Side-chain substitutions in a minibinder against a SUKH-4 family immunity protein

The target was a SUKH-4 family immunity protein from Streptomyces, with the sequence: MDSASGRNLIRFGIFGLGSSMYFDEASREVLYGRNPQDVELVNTSLSAFTQCVVRLGEIFPFYDEEADVDEWEAGAQGVEDVIREVDLDAYREGAYWYEFRWDVSMGDFRE

The starting minibinder, of 77 residues, had the sequence: SKKYFLIVALPPPKDMTREEFDKILDKLEEKLRKAREENPDISAAEVKKIARDFLRENGVSEEDLGNMPFLYFKKRR

All structures and outcomes described here were computed, and no affinity was measured.

The first trial, D22→S + F73→I + K74→P + K75→R in the binder, left predicted binding about the same. On the second strand, F73 had rested against target F60, F62, F100 and F109, whereas the smaller I73 reached only F100 and F109. S22 replaced a salt bridge to target R11 with a backbone hydrogen bond, and R75 kept the salt bridge to target D103 but not to D108. New contacts along the first strand may have offset these losses. The starting design was retained.

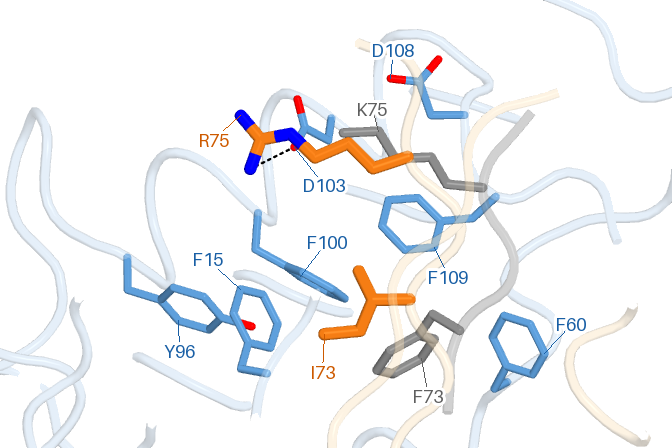
F73→I and K75→R near target F60, F100, D103, D108 and F109, with old side chains in gray, new ones in orange and target residues in blue. Only one of the repeated predictions is pictured each time, with dashes for its possible hydrogen bonds; the discussion ignores those that don't recur across predictions.

The calculation was also indifferent to F5→W + L32→M + K74→T + K75→Q. F5 had lain against target F15 and F100; W5 instead met target I14 and formed a backbone hydrogen bond with G16. The neutral Q75 lost the salt bridges to target D103 and D108, while binder L6 gained possibly compensating contacts with target F15, M21 and F49. None of the substitutions was kept.

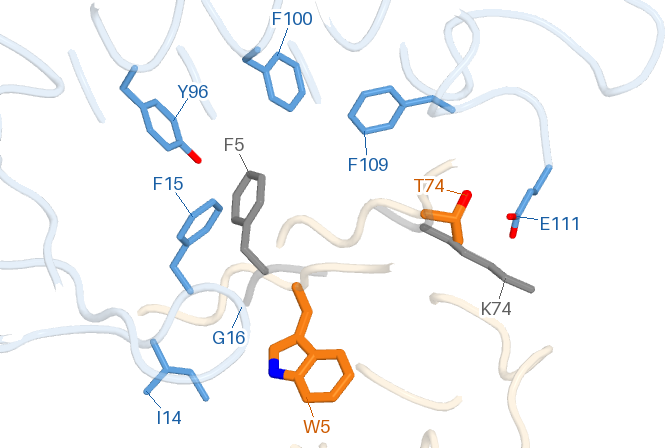
F5→W and K74→T, with target I14, F15, G16, F100 and E111.

In the third trial, F5→T + L6→W + R18→K again made no appreciable difference to predicted binding. T5 gave up the packing against target F15 and F100, and K18 lost the salt bridge to target E25. In exchange, binder W6, V8 and L10 formed backbone hydrogen bonds with target G16, I14 and F12, respectively. Better strand pairing perhaps balanced poorer side-chain contacts, and the starting design stayed in place.

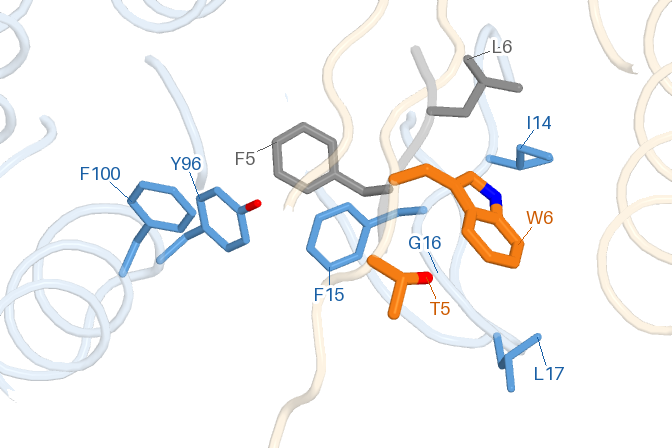
L6→W and F5→T beside target I14, F15, G16 and F100.

The single substitution L10→M was predicted to improve binding. Leucine had packed against target F12 and L46, whereas methionine paired with the backbone of F12. Along the same strand, L6 gained a backbone hydrogen bond to target G16, Y4 reached target L17, and I7 reached target F15, although K75 elsewhere lost its salt bridge to target D108. The flexible, unbranched side chain may have let the strand settle against its partner. This became the best design so far.

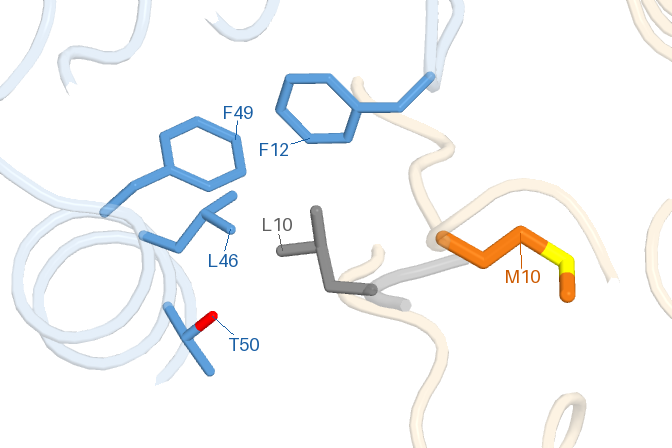
L10→M among target F12, L46, F49 and T50.

Applied to that design, F21→W + L25→G + R76→D was strongly disfavored by the calculation. No reliable bound arrangement emerged, so only the old contacts could be examined. L25 had lain against target R11 and F12, and R76 had formed a salt bridge with target E65. Glycine removes a packing side chain and tends to destabilize helices, while aspartate could be repelled by target E65 and D108. Either change, or the added bulk of W21, might have been responsible.

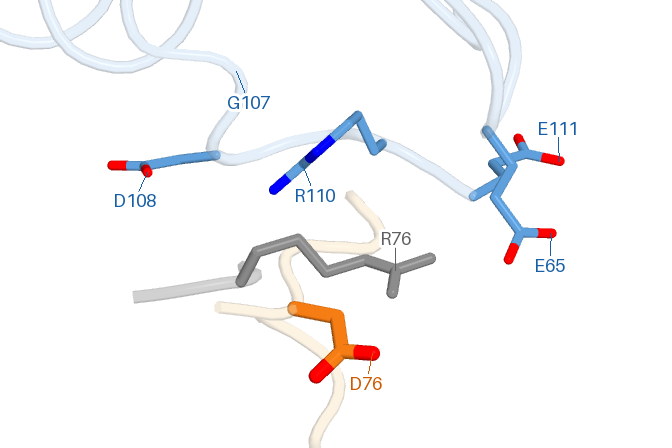
R76→D, with target E65, D108, R110 and E111.

The sixth trial, Y4→F + A9→V + F73→L, was predicted to impair binding. Residue 4 left target L17 for F15, F100 and F109, and V9 added a contact with target F49, while L73 kept the partners that phenylalanine had held. However, the backbone hydrogen bonds from binder L6 and V8 to target G16 and I14 disappeared. This suggested that extra hydrophobic contact did not make up for disturbed strand pairing.

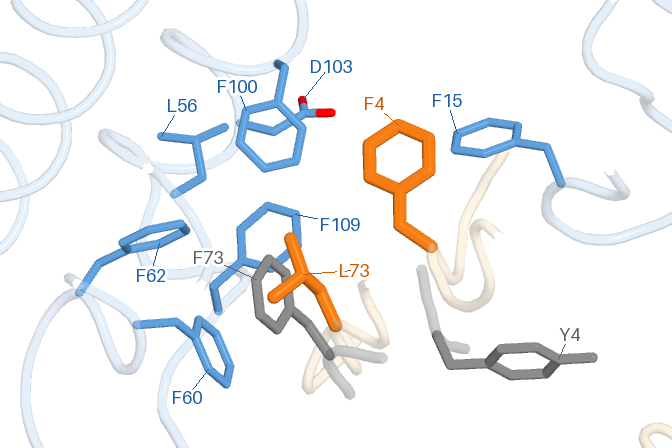
F73→L and Y4→F near target F15, F60, F62, F100 and F109.

With I7→L + L25→Q + R76→N, predicted binding was severely impaired, and the binder could not be placed with confidence. In the best design so far, I7 had packed against target F15 and F49, L25 against target R11 and F12, and R76 had paired with target E65. As in the fifth trial, a hydrophobic side chain at 25 and a positive charge at 76 were removed together, so their effects could not be separated.

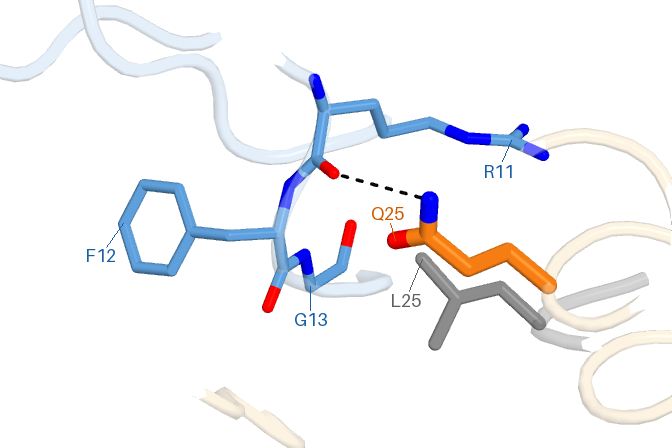
L25→Q beside target R11, F12 and G13.

The calculation disfavored R18→Q + L71→M + R76→Q. Q18 traded a hydrogen bond to target N8 for one to the backbone of R11, and M71 added target W97 to its contacts with V53 and L56. Q76 retained the backbone bond with target D108 but lost the salt bridge to E65. Removing positive charge from the binder may have cost more against this acidic target than the added packing returned.

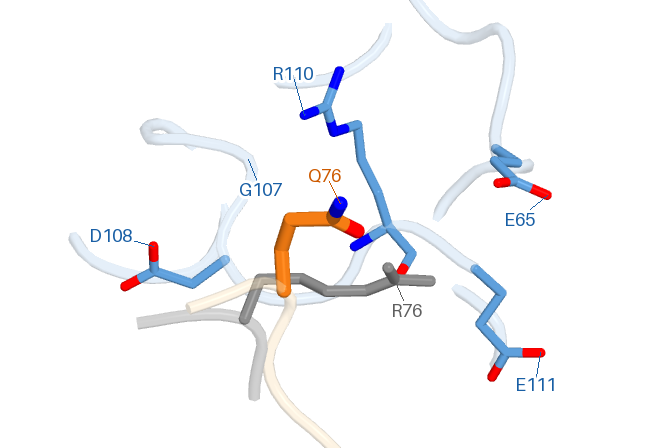
R76→Q near target E65, D108 and R110.

Tested alone in the ninth trial, K74→P was predicted to impair binding. The lysine had only grazed target D108 and F109, and proline gained packing against target F60, so the contacts did not explain the result. Proline lacks a backbone amide hydrogen and restricts the chain, which may have been awkward for the second strand in this particular design.

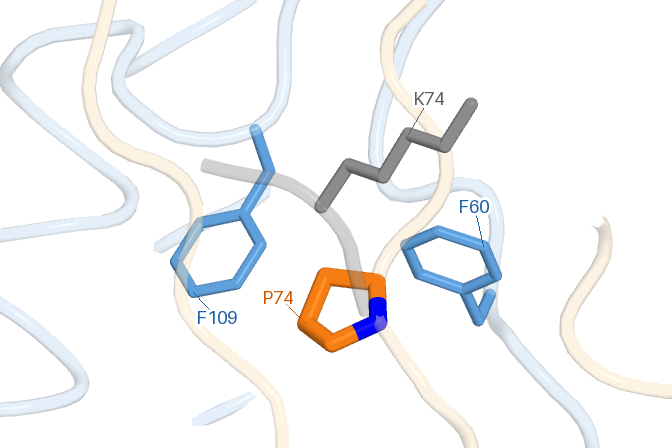
K74→P with target F60 and F109, the old binder superimposed on the new pose.

The tenth trial, F5→L + P69→L + R76→K, was strongly favored by the calculation. P69 had scarcely reached the target helix bearing F49, T50 and V53, but L69 packed against each of them. L5 kept target F15 and F100 and exchanged Y96 for W97. K76 lost the links to target E65 and D108 and lay against E111, showing that the E65 salt bridge was dispensable here. Binder Y4 also gained a hydrogen bond to the backbone of target L17, and binder L6 packed against that residue. Covering the helix with leucine was a plausible source of the gain, although no substitution was isolated. All three joined M10 in the best design so far.

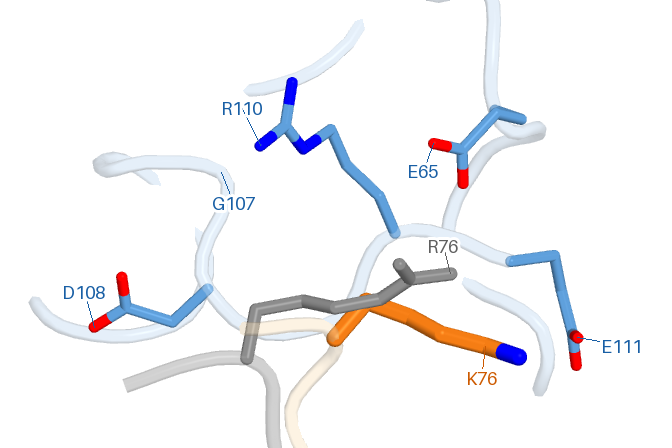
R76→K alongside target E65, D108, R110 and E111.

On this background, F73→M was predicted to impair binding greatly. The phenyl ring had contacted target L56, G57, F60, F62, F100 and F109, and methionine no longer reached G57 or F100. The contacts of binder Y4 and L6 with target L17 were lost as well. Hydrophobic character alone was apparently insufficient in this aromatic pocket, where side-chain shape may also have influenced the seating of the first strand.

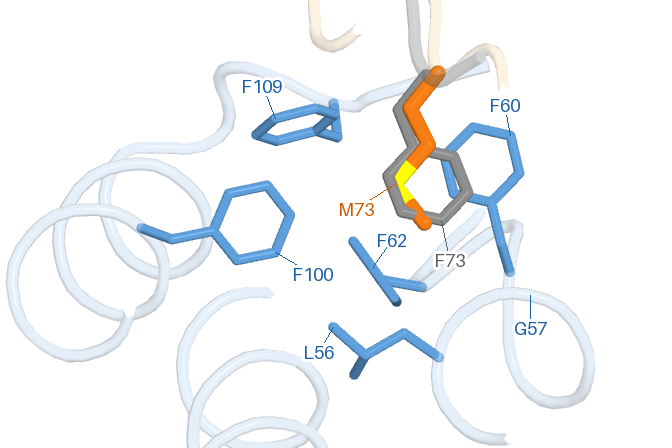
F73→M among target L56, G57, F60, F62, F100 and F109.

The combination L6→V + L71→I + F73→Q + K75→A was heavily disfavored by the calculation. The binder shifted on the target, and Q73 left the aromatic pocket to lie against target F15. V6 lost the backbone bond to target G16, and A75 lost the salt bridge to target D108. The cost of burying a polar amide among phenylalanines could have driven the shift, but several anchors had changed at once.

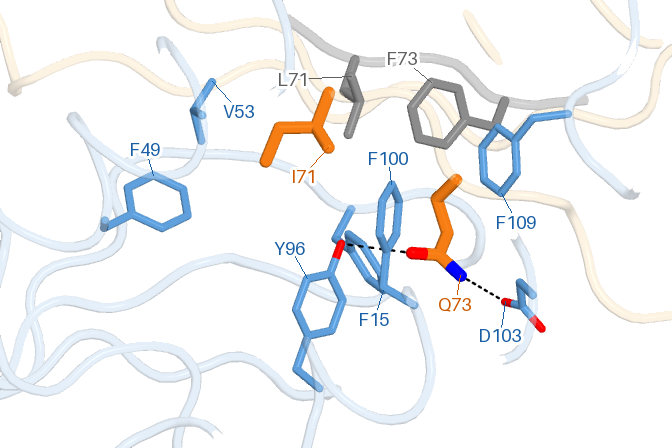
F73→Q and L71→I with target F15, F49, V53, F100 and F109, the old binder overlaid on the new pose.

A large predicted impairment of binding followed K2→L + L5→M + M10→R + F70→Y. L2 gained a contact with target L17, but M5 lost the packing that leucine had made with target F15, W97 and F100. R10 no longer paired with the backbone of target F12, and the bond between binder L6 and target G16 also vanished. The first strand seemed to have loosened along its length, perhaps partly because arginine brought a charge to a largely nonpolar surface.

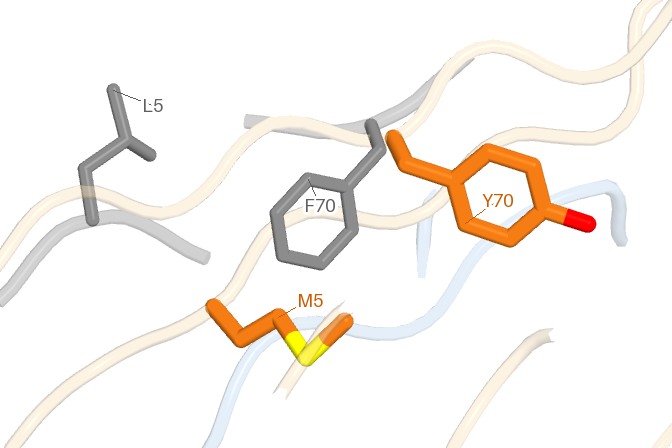
L5→M and F70→Y, with the old binder laid onto the new pose and no target residue near enough to be drawn.

In the fourteenth trial, the calculation disfavored D26→E + E29→R + L69→F. E26 preserved the salt bridge to target R11. R29 formed hydrogen bonds with target S20 and the backbone of S19, but placed its charge near that same arginine. F69 touched only target T50, where leucine had also covered F49 and V53, and the contacts of binder Y4 and L6 with target L17 were lost. A poorer fit of the rigid ring against the helix was one possible cause.

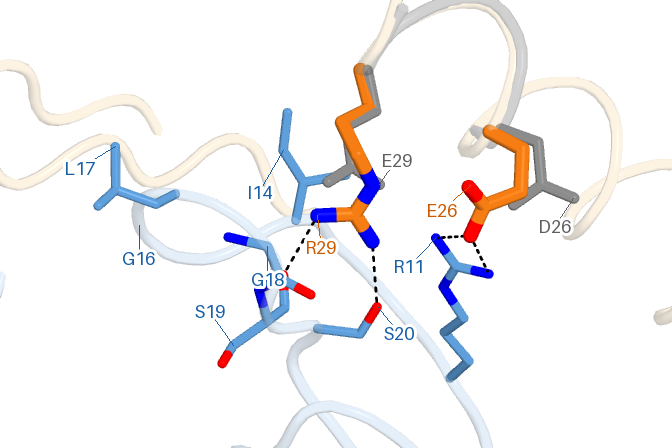
E29→R and D26→E near target R11, I14, G18, S19 and S20.

Binding was predicted to be greatly impaired by R18→A + L28→Y + R36→Q + K75→M. A18 no longer reached target I10, Q36 lost a marginal contact with target L17, and M75 stayed against target D108 without a salt bridge. Y28 still met target I14, while binder Y4 and L6 again lost their hold on target L17. The removal of three basic side chains may have contributed, although their roles were unresolved.

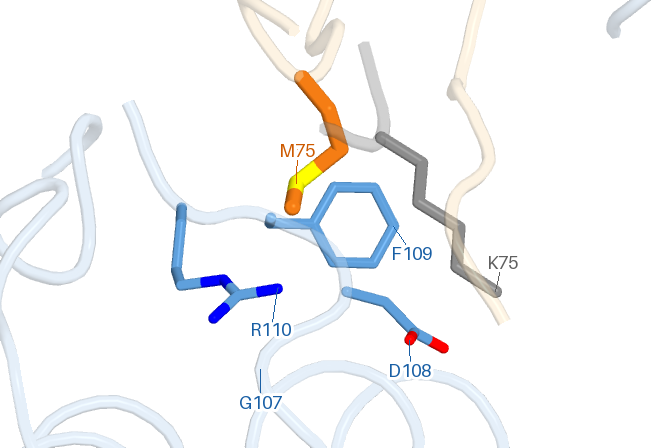
K75→M beside target G107, D108, F109 and R110.

By itself, R36→M was disfavored by the calculation. Methionine packed against target L17, which arginine had only brushed, but binder Y4 lost its hydrogen bond to that residue's backbone and binder L5 lost target W97. In this setting, a local gain on the binder's helix appeared to come at the expense of its first strand.

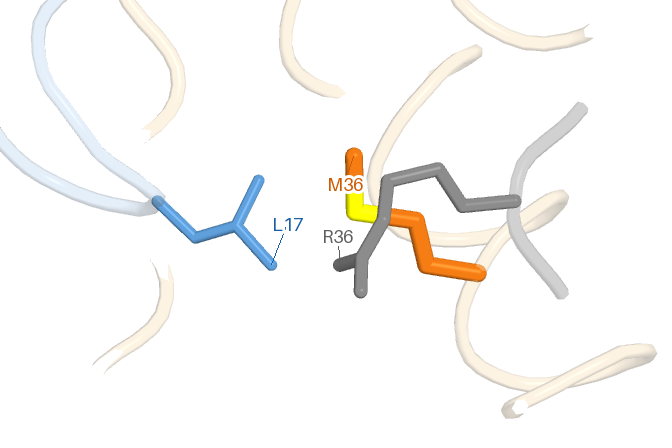
R36→M next to target L17.

The seventeenth trial, D22→S + E29→R + R36→M + F73→I, was predicted to improve binding. S22 added a hydrogen bond to target R11. R29 kept the packing against target I14 and L17 and exchanged a hydrogen bond to G18 for bonds to S19 and S20, despite the nearby charge of R11. M36 lay against target L17, this time without displacing binder Y4 or L5, while I73 retained only target F60, F62 and F109. Each substitution had appeared earlier in a neutral or disfavored trial, so its value probably depended on its companions. The helix may have gained a better hold while leaving the strand undisturbed. All four were carried into the best design so far.

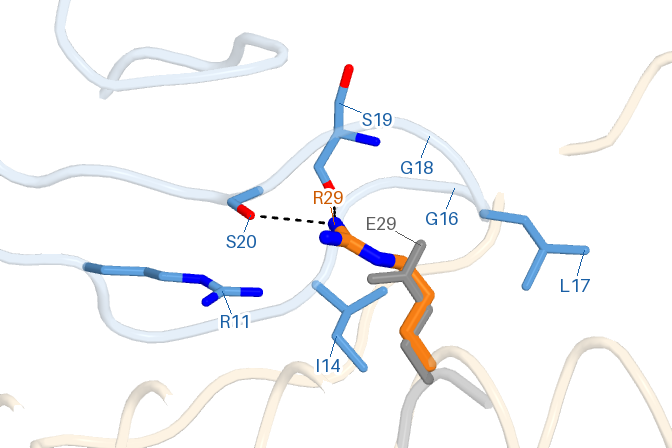
E29→R with target R11, I14, L17, S19 and S20.

When K74→P was repeated on this design, predicted binding was essentially unchanged. Lysine had made only glancing contact with target F109 and R110, as proline did with target F60. Binder K75 lost its packing against target D108 and F109, possibly offset by binder K3 reaching target D108 and binder V8 and L25 reaching target I14. The substitution, disfavored earlier, was tolerated here but not kept.

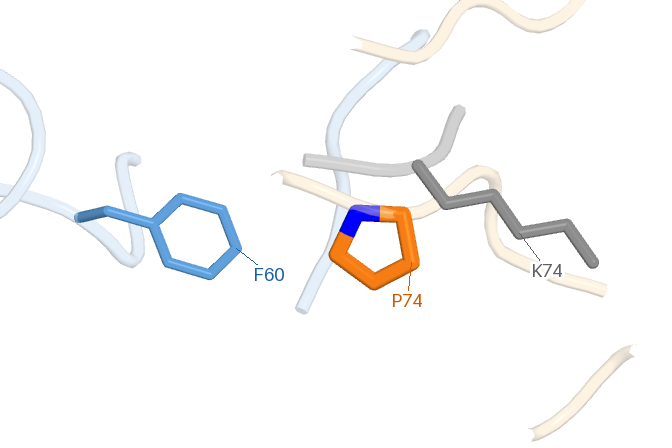
K74→P near target F60.

The calculation strongly disfavored L5→H + F21→P + L32→V + L69→M. H5 formed hydrogen bonds with target Y96 and D103 but lost leucine's contacts with F15 and W97. P21 no longer touched target F12 and may have distorted the binder's helix. Neither M69 nor binder L71 now reached target V53. The new polar bonds apparently did not compensate for hydrophobic packing lost at several sites.

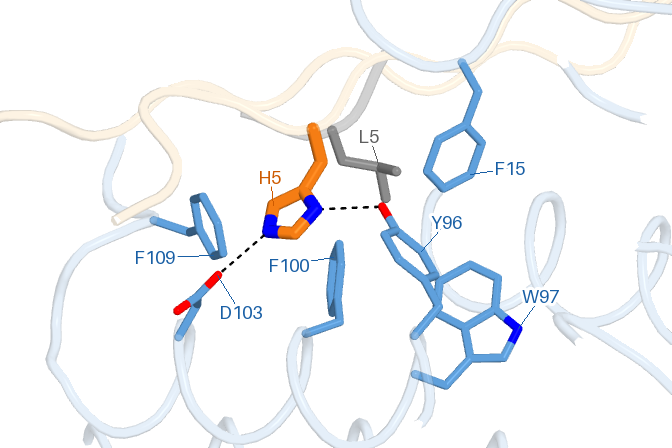
L5→H among target F15, Y96, W97, F100, D103 and F109.

The best design overall came from the seventeenth trial and was strongly favored over the start by the calculation. It carried F5→L + L10→M + D22→S + E29→R + R36→M + P69→L + F73→I + R76→K, giving the sequence: SKKYLLIVAMPPPKDMTREEFSKILDKLREKLRKAMEENPDISAAEVKKIARDFLRENGVSEEDLGNMLFLYIKKKR

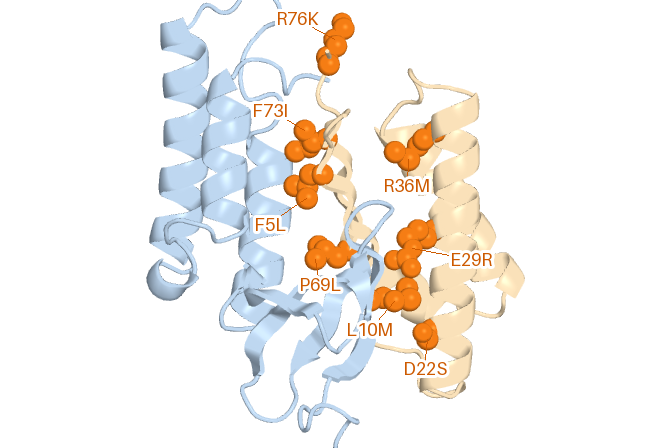
The whole final complex, with the target in pale blue, the binder in pale orange and the side chains that differ from the start as orange spheres.

Taken together, the predictions favored a first strand paired through the backbones of binder residues 6, 8 and 10 with target G16, I14 and F12. Methionine at 10 was the only substitution shown to help on its own. The favored design surrounded this pairing with hydrophobic side chains: leucine at 5 against target F15, Y96, W97 and F100, isoleucine at 7 against target F15 and F49, and leucines at 69 and 71 on the target helix around V53. Position 73 accepted phenylalanine or, with accompanying changes, isoleucine beside target F60, F62 and F109. The binder's helix supplied nonpolar residues at 21, 25 and 28 and polar partners for target R11 at 22 and 26, with R29 and M36 favored only as part of a combination. Tyrosine at 4 bonded to target L17, and lysine at 75 lay against target D108.

The predictions argued against methionine at 73 and, less specifically because they were tested in groups, against polar residues at 73, helix breakers at 21 or 25, and removing several positive charges together. Added contacts were generally not favored when they came at the cost of the strand pairing or of the first strand's hold on target L17.